Designing a minibinder against Synechococcus acylphosphatase

Target, acylphosphatase from Synechococcus sp.: MSRGKHKPTITTERWRFFVEGKVQGVGFRQGCCRRAMDLGLSGWVRNLPDGRVEVQAEGTPMALSELRLWCERGPADARVSQVRPSQLPITGADWFEIRS

Starting binder: ESEEEIKYDAEFVPEKLGKLGKFFDKMKDVERKKKLVRYALRMIKLAIKQGIFPKFPEDEQKAFLELKEKFEKFQKENQ

Predicted structure:
């Protein structure tokens, strides 16, 4: 089928998650990036000076929900106490990266 | 205030670089390609600094060095 049949529109959103707890020095950024890549999300993850991890991700609502669920648990050595989500304007990010 | 340097594991880097290489090949926008190359070369530099490059399988070591050369050439040609 190569003709003018319309395909469903995929909604893209951008969200920020502030992740609190024992979340730095436990492989959180690498795990988050791996999960985001598997989910087809773009954006980035970084450690904040105050001990939190900041995640910004862009993609479908379903993929974003899956990444949020992953962040609520984190990697095995993490102890996540809270994930604080907020929606952001889309930036058109192309890939997911770890920022230092 | 200082940021902690990310510590990569040996399996993450080849997988991530492979995907960045595929993005690079598909991209047409030079400015977006410059951003990707800057990020990828930083990861390559850290992987060498952290001593994880020798831990890659030999075929992945070859692919890593080929991508490094490709990205360095692009960066030089597009300064």
């Amino acid at each position: 089928m190569s003709r003018g049949k319309h395909k469903p529109t995929i909604t893209t959103e951008r969200w920020r998650f502030f992740v609190e707890g024992k979340v730095q020095g436990v492989g959180f950024r690498q795990g988050c990036c791996r999960r985001a890549m598997d989910l087809g999300l773009s954006g980035w993850v970084r450690n904040l000076p105050d001990g939190r991890v900041e995640v910004q991700a862009e993609g479908t609502p379903m993929a974003l929900s899956e990444l949020r669920l992953w962040c609520e648990r984190g990697p095995a050595d993490a102890r996540v106490s809270q994930v604080r989500p907020s929606q952001l304007p889309i930036t058109g990010a192309d890939w997911f990266e770890i920022r230092s | 205030e200082s940021e902690e340097e990310i510590k990569y594991d040996a399996e993450f880097v080849p997988e991530k670089l492979g995907k960045l290489g595929k993005f690079f090949d598909k991209m047409k926008d030079v400015e977006r390609k410059k951003k990707l190359v800057r990020y990828a070369l930083r990861m390559i530099k850290l992987a060498i600094k952290q001593g994880i490059f020798p831990k890659f399988p030999e075929d992945e070591q070859k692919a890593f060095l080929e991508l490094k050369e490709k990205f360095e050439k692009f960066q030089k040609e597009n300064q």

All structures and outcomes described here were computed, and none was tested by experiment.

Trial 1. E4N+F12Q+L20V was applied to the starting binder, the first parent sequence. Loop residue Glu4 had only grazed the target, while in helix 1 Phe12 lay against target Gln30, Cys33 and Ile98, and Leu20 against target Trp95. The variant ranked far worse and could not be placed reliably on the target. Lost hydrophobic packing was a likely cause, though no single swap could be blamed.

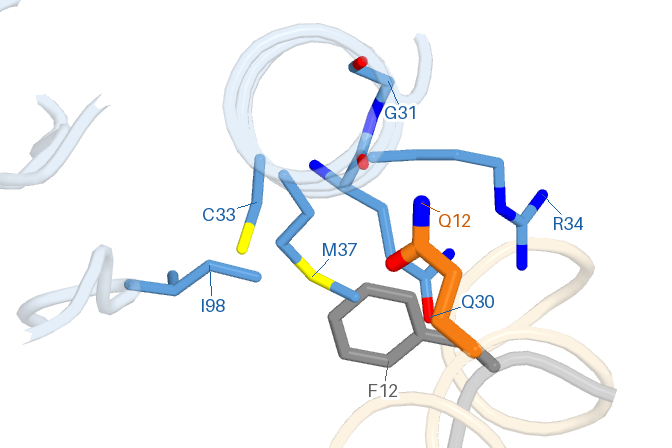
F12Q overlaid on the parent's pose, with the old side chain gray, the new one orange and target residues, including Gln30, Cys33 and Ile98, blue. Only one of the repeated predictions is pictured each time, with dashes for its possible hydrogen bonds; the text counts only contacts that most of the models share.

Trial 2. E11W replaced a helix 1 glutamate that lightly touched target Arg34. The predicted loss was large, and no dependable binding mode remained. So faint a contact hardly explained this, although a bulky, neutral ring may have suited the nearby arginine less than an acid did.

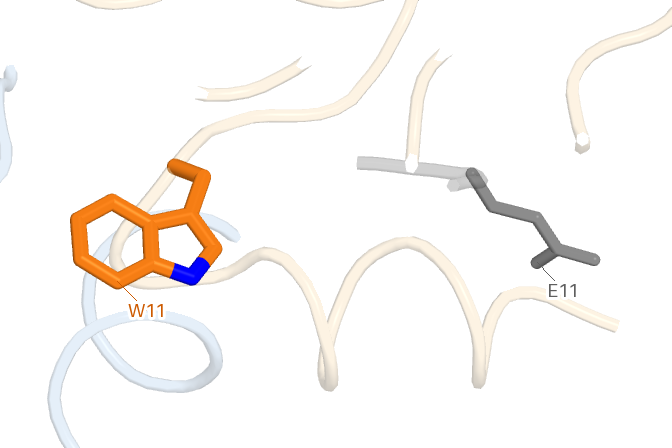
E11W overlaid on the parent's pose, with no target residue near enough to draw.

Trial 3. R32K changed a helix 2 arginine that rested against target Asp94 and formed a salt bridge with it. The ranking was essentially unchanged, and the parent sequence was kept. Lysine preserved the bridge without the packing, suggesting that positive charge mattered more here than shape.

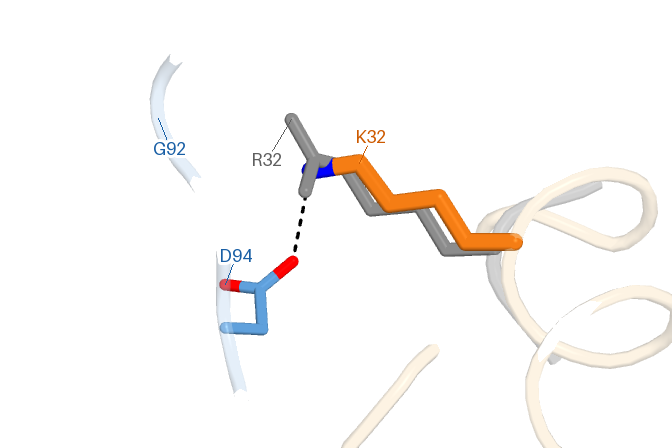
R32K beside target Gly92 and Asp94.

Trial 4. E5K+K19I+L36S altered loop residue Glu5, which brushed target Arg29, helix 1 residue Lys19, which lay on target Met37, and helix 2 residue Leu36, which met target Trp95. Binding was predicted to be much weaker, with no clear placement. Serine may have left the tryptophan poorly covered, or the new lysine may have repelled Arg29.

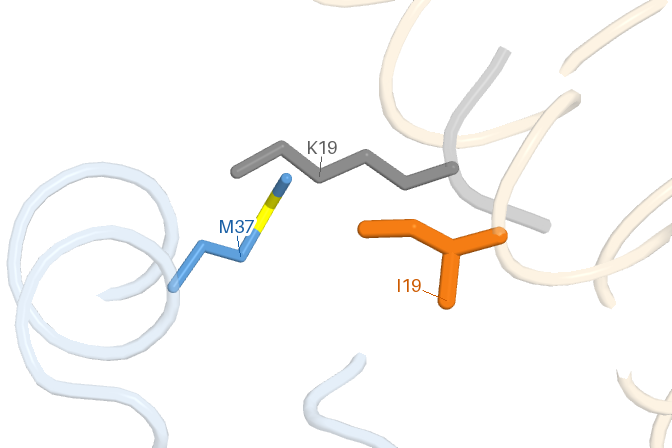
K19I beside target Met37.

Trial 5. In K19F+R32H+Y39K, Lys19 had touched target Met37 and Arg32 had paired with target Asp94. Tyr39, in helix 2, had lain against target Trp95 and Glu97 and hydrogen-bonded to the backbone of target Ile98. This combination ranked far worse, and its position on the target was uncertain. Removing both a well-connected ring and a salt bridge was probably costly.

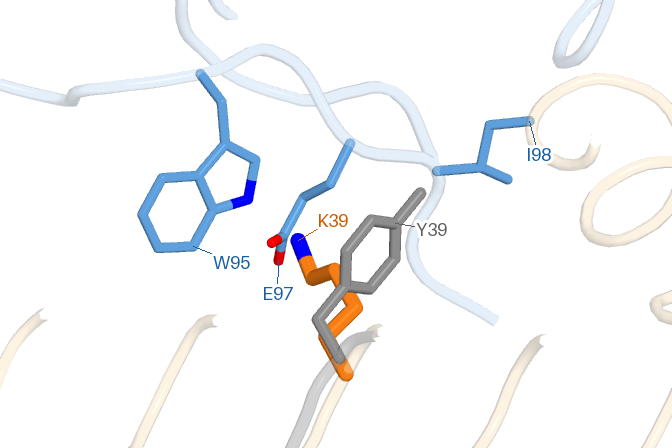
Y39K overlaid on the parent's pose, near target Trp95, Glu97 and Ile98.

Trial 6. S2D+E3V+K19R changed Ser2, which had no lasting contact, its loop neighbour Glu3, which touched target Ser100, and Lys19, which lay on target Met37. The variant was predicted to bind more tightly and became the parent sequence. Val3 settled against target Asn47, Leu48 and Pro49, while Asp2 stayed free. Arg19 kept the Met37 packing, hydrogen-bonded to that residue's backbone and formed a salt bridge with target Asp38. Arginine's ability to engage several partners plausibly helped, but the valine may have contributed too.

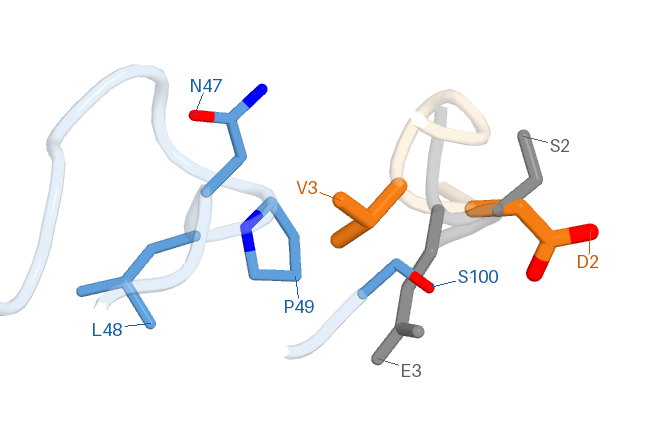
E3V and S2D with target Asn47, Leu48, Pro49 and Ser100.

Trial 7. V3L lengthened the loop side chain lying against target Asn47, Leu48 and Pro49. It ranked worse. Leu3 sat on target Ser100 instead, and although binder Phe12 gained contact with target Arg34, binder Asp9 lost its backbone hydrogen bond to target Gln30. The larger side chain seemed to have rearranged the loop unfavorably.

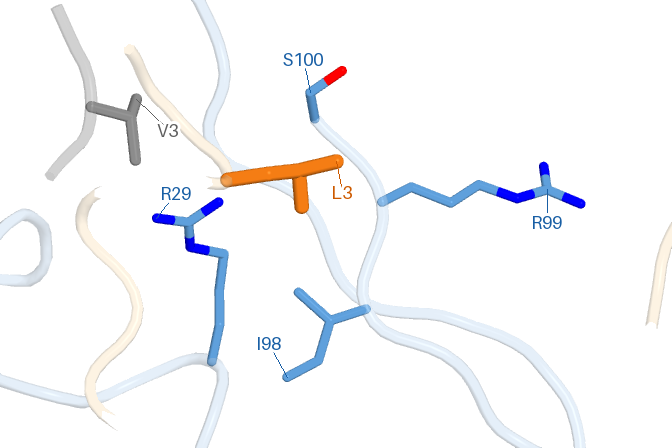
V3L with the old binder overlaid on the new pose, near target Arg29, Ile98, Arg99 and Ser100.

Trial 8. E1F+D9Q+F12N involved Glu1, which had no regular partner, loop residue Asp9, which touched target Gln30 and bonded to it through its own backbone, and Phe12, which covered target Gln30, Cys33 and Ile98. A large predicted loss followed, leaving no trustworthy pose. As in trial 1, a polar amide probably could not replace the phenyl ring, though other swaps again came with it.

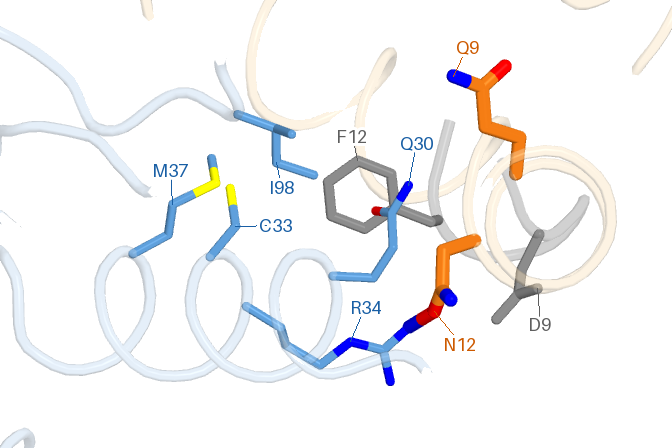
F12N and D9Q with target Gln30, Cys33, Arg34, Met37 and Ile98.

Trial 9. R19Y+L36M+Y39F changed Arg19, which engaged target Met37 and Asp38, and Leu36 and Tyr39, which both met target Trp95, the tyrosine also bonding to target Ile98. The design was predicted to bind much more weakly. All three new side chains packed against the target, but the salt bridge and the hydrogen bonds to its backbone were gone. Binder Leu20 also left target Trp95, and binder Met27 left target Asp94. Packing apparently could not make up for the polar links.

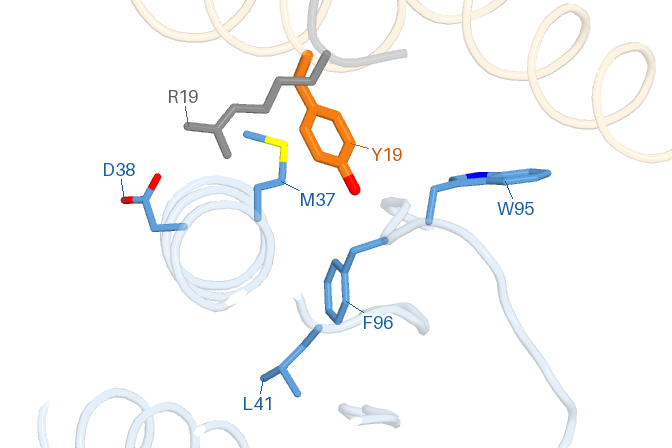
R19Y among target Met37, Asp38, Leu41, Trp95 and Phe96.

Trial 10. K16I replaced a helix 1 lysine that lay across target Cys33 and Met37 and hydrogen-bonded to the backbone of target Phe96. It ranked better and was carried forward. Ile16 touched only Met37, and binder Glu15 gained packing against target Arg34. Some contacts disappeared elsewhere, including the hydrogen bond from binder Arg19 to Met37. Burying a charge beside nonpolar side chains may have cost more than the lysine's hydrogen bond repaid.

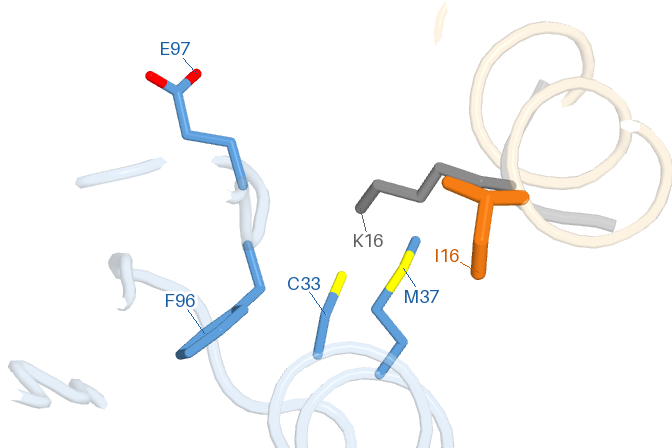
K16I with target Cys33, Met37, Phe96 and Glu97.

Trial 11. D2T+I6Q+M27K changed three loop residues: Asp2 had been free, Ile6 had nestled against target Arg29, Gln30 and Ile98, and Met27 had skimmed target Asp94 and Trp95. The result was a predicted loss. Gln6 hydrogen-bonded to Arg29, Lys27 formed a salt bridge with Asp94, and binder Asp9 added a bond to Gln30, but binder Lys7 lost its backbone bond to Gln30. The new polar contacts, which compete with water, perhaps did not compensate for isoleucine's fit.

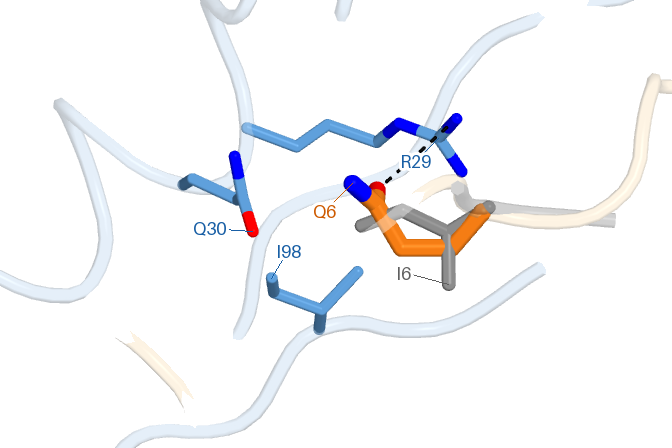
I6Q with target Arg29, Gln30 and Ile98.

Trial 12. Before Y8H+D9H+K35F, loop residue Tyr8 had barely reached target Gln30, the backbone of Asp9 had bonded to it, and Lys35 in helix 2 had leaned on target Trp95. The variant ranked far worse. Both histidines made hydrogen bonds, His8 to the backbone of target Gly27 and His9 to Gln30, while Phe35 stayed on Trp95. However, the binder shifted and its Ile6 came away from target Arg29, Gln30 and Ile98, which likely outweighed the additions.

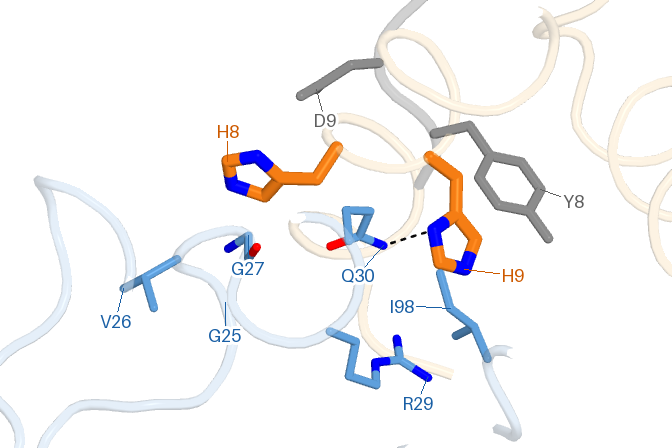
Y8H and D9H with target residues including Val26, Gly27 and Gln30.

Trial 13. I6V+L20A+F23V shortened Ile6, which lay on target Arg29, Gln30 and Ile98, and the helix 1 residues Leu20 and Phe23, which flanked target Trp95. Predicted binding was much weaker. Val6 retained only Ile98, and neither Ala20 nor Val23 reached Trp95. Hydrophobic character apparently was not enough without the size to span the gap.

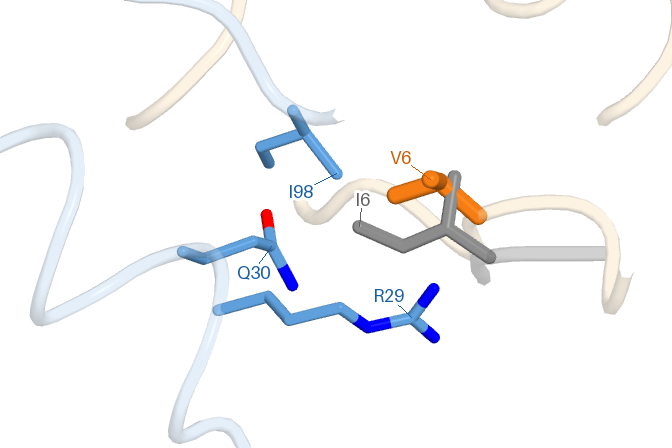
I6V with target Arg29, Gln30 and Ile98.

Trial 14. K7Y+F12A+L36Y altered loop residue Lys7, whose backbone bonded to target Gln30, along with Phe12, on target Gln30, Cys33 and Ile98, and Leu36, on target Trp95. The predicted loss was large, and no convincing complex emerged. Alanine presumably left a hollow where the ring had been, and Tyr36 may have crowded the tryptophan.

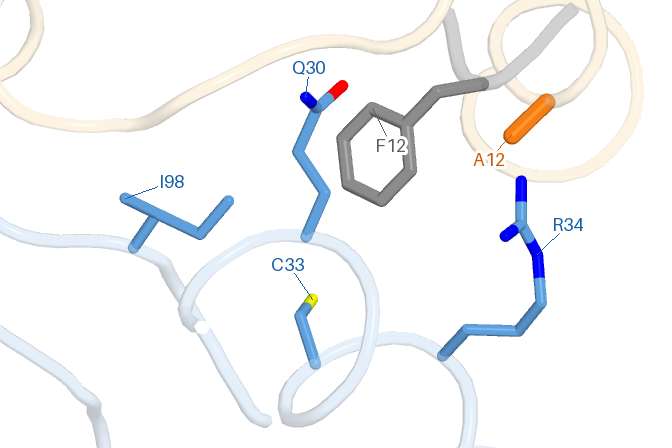
F12A overlaid on the parent's pose, near target Gln30, Cys33, Arg34 and Ile98.

Trial 15. E1T+E5D+E11D replaced three glutamates: Glu1 and Glu5 had no persistent contacts, and Glu11 only grazed target Arg34. The variant ranked better and became the parent sequence. Thr1 and Asp5 remained unengaged, whereas Asp11 formed a salt bridge with Arg34. The shorter acid probably positioned its charge better, although this swap was not tried alone.

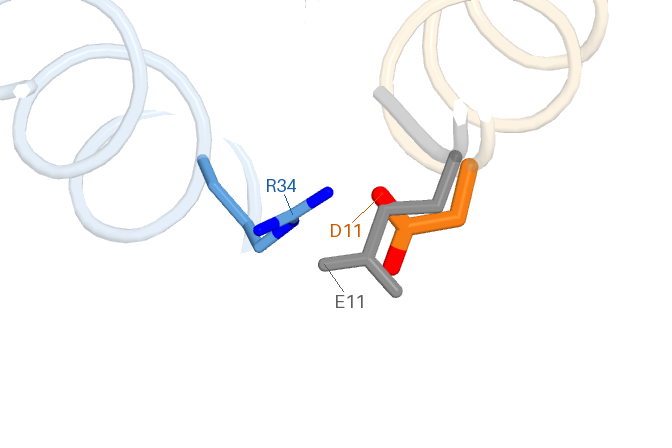
E11D beside target Arg34.

Trial 16. F23R+R32H+R42Q changed Phe23, by then resting on target Met37 and Trp95, Arg32, paired with target Asp94, and helix 2 residue Arg42, hydrogen-bonded to target Ser100. The design was predicted to bind more weakly and was not kept. Arg23 bonded to the Asp94 backbone, His32 made a hydrogen bond in place of the salt bridge, and Gln42 had no partner. Binder Met27 moved against Trp95, but this seemingly did not offset the lost ring and charge pair.

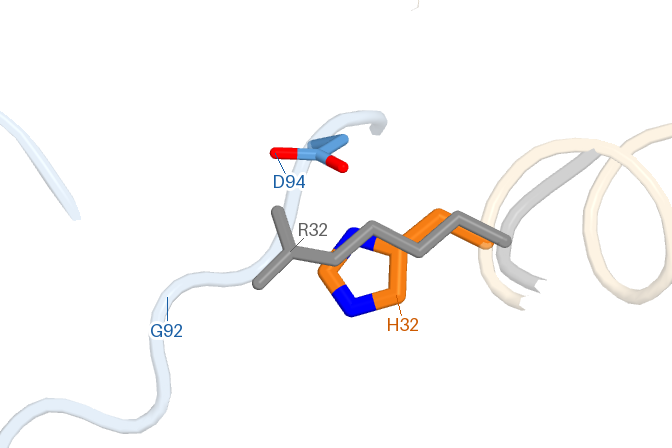
R32H beside target Gly92 and Asp94.

The best design came from trial 15 and carried E1T+S2D+E3V+E5D+E11D+K16I+K19R. It ranked far better than the start, and its interface was predicted with confidence.

Final binder: TDVEDIKYDADFVPEILGRLGKFFDKMKDVERKKKLVRYALRMIKLAIKQGIFPKFPEDEQKAFLELKEKFEKFQKENQ

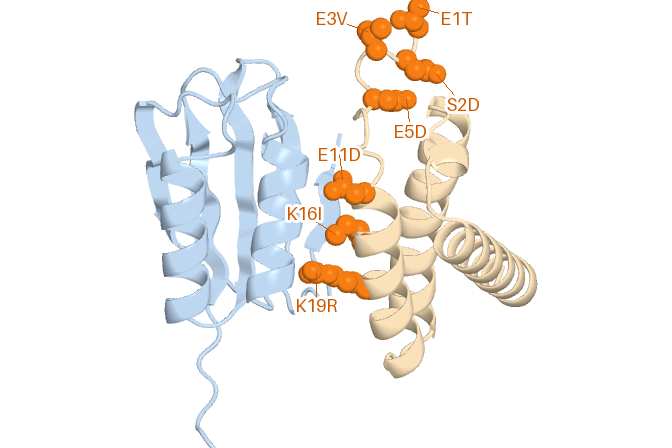
The final complex, with the target pale blue, the binder pale orange and side chains that differ from the start as orange spheres.

Against this target, the predictions favored well-filled hydrophobic patches. Binder Ile6 and Phe12 covered the area around target Gln30 and Ile98, and a nonpolar Ile16 suited target Met37. Binder Leu20, Phe23, Lys35, Leu36 and Tyr39 surrounded target Trp95, with the tyrosine also bonding to the target's backbone.

Around these patches they favored complementary charges: acids at binder positions 11 and 15 for target Arg34, arginine at 19 for target Asp38, and arginine or lysine at 32 for target Asp94. The binder's backbone at 7 and 9 held target Gln30, and its Arg42 reached target Ser100. Valine was preferred to leucine at binder position 3, though it had no steady contact in the final model.

The predictions disfavored tryptophan at binder position 11, as well as designs that shrank the hydrophobic side chains, made them polar, or gave up the polar links of Arg19 and Tyr39. Most of those swaps came in groups, so their individual costs remained uncertain, but new hydrogen bonds did not rescue the designs that lost this core packing.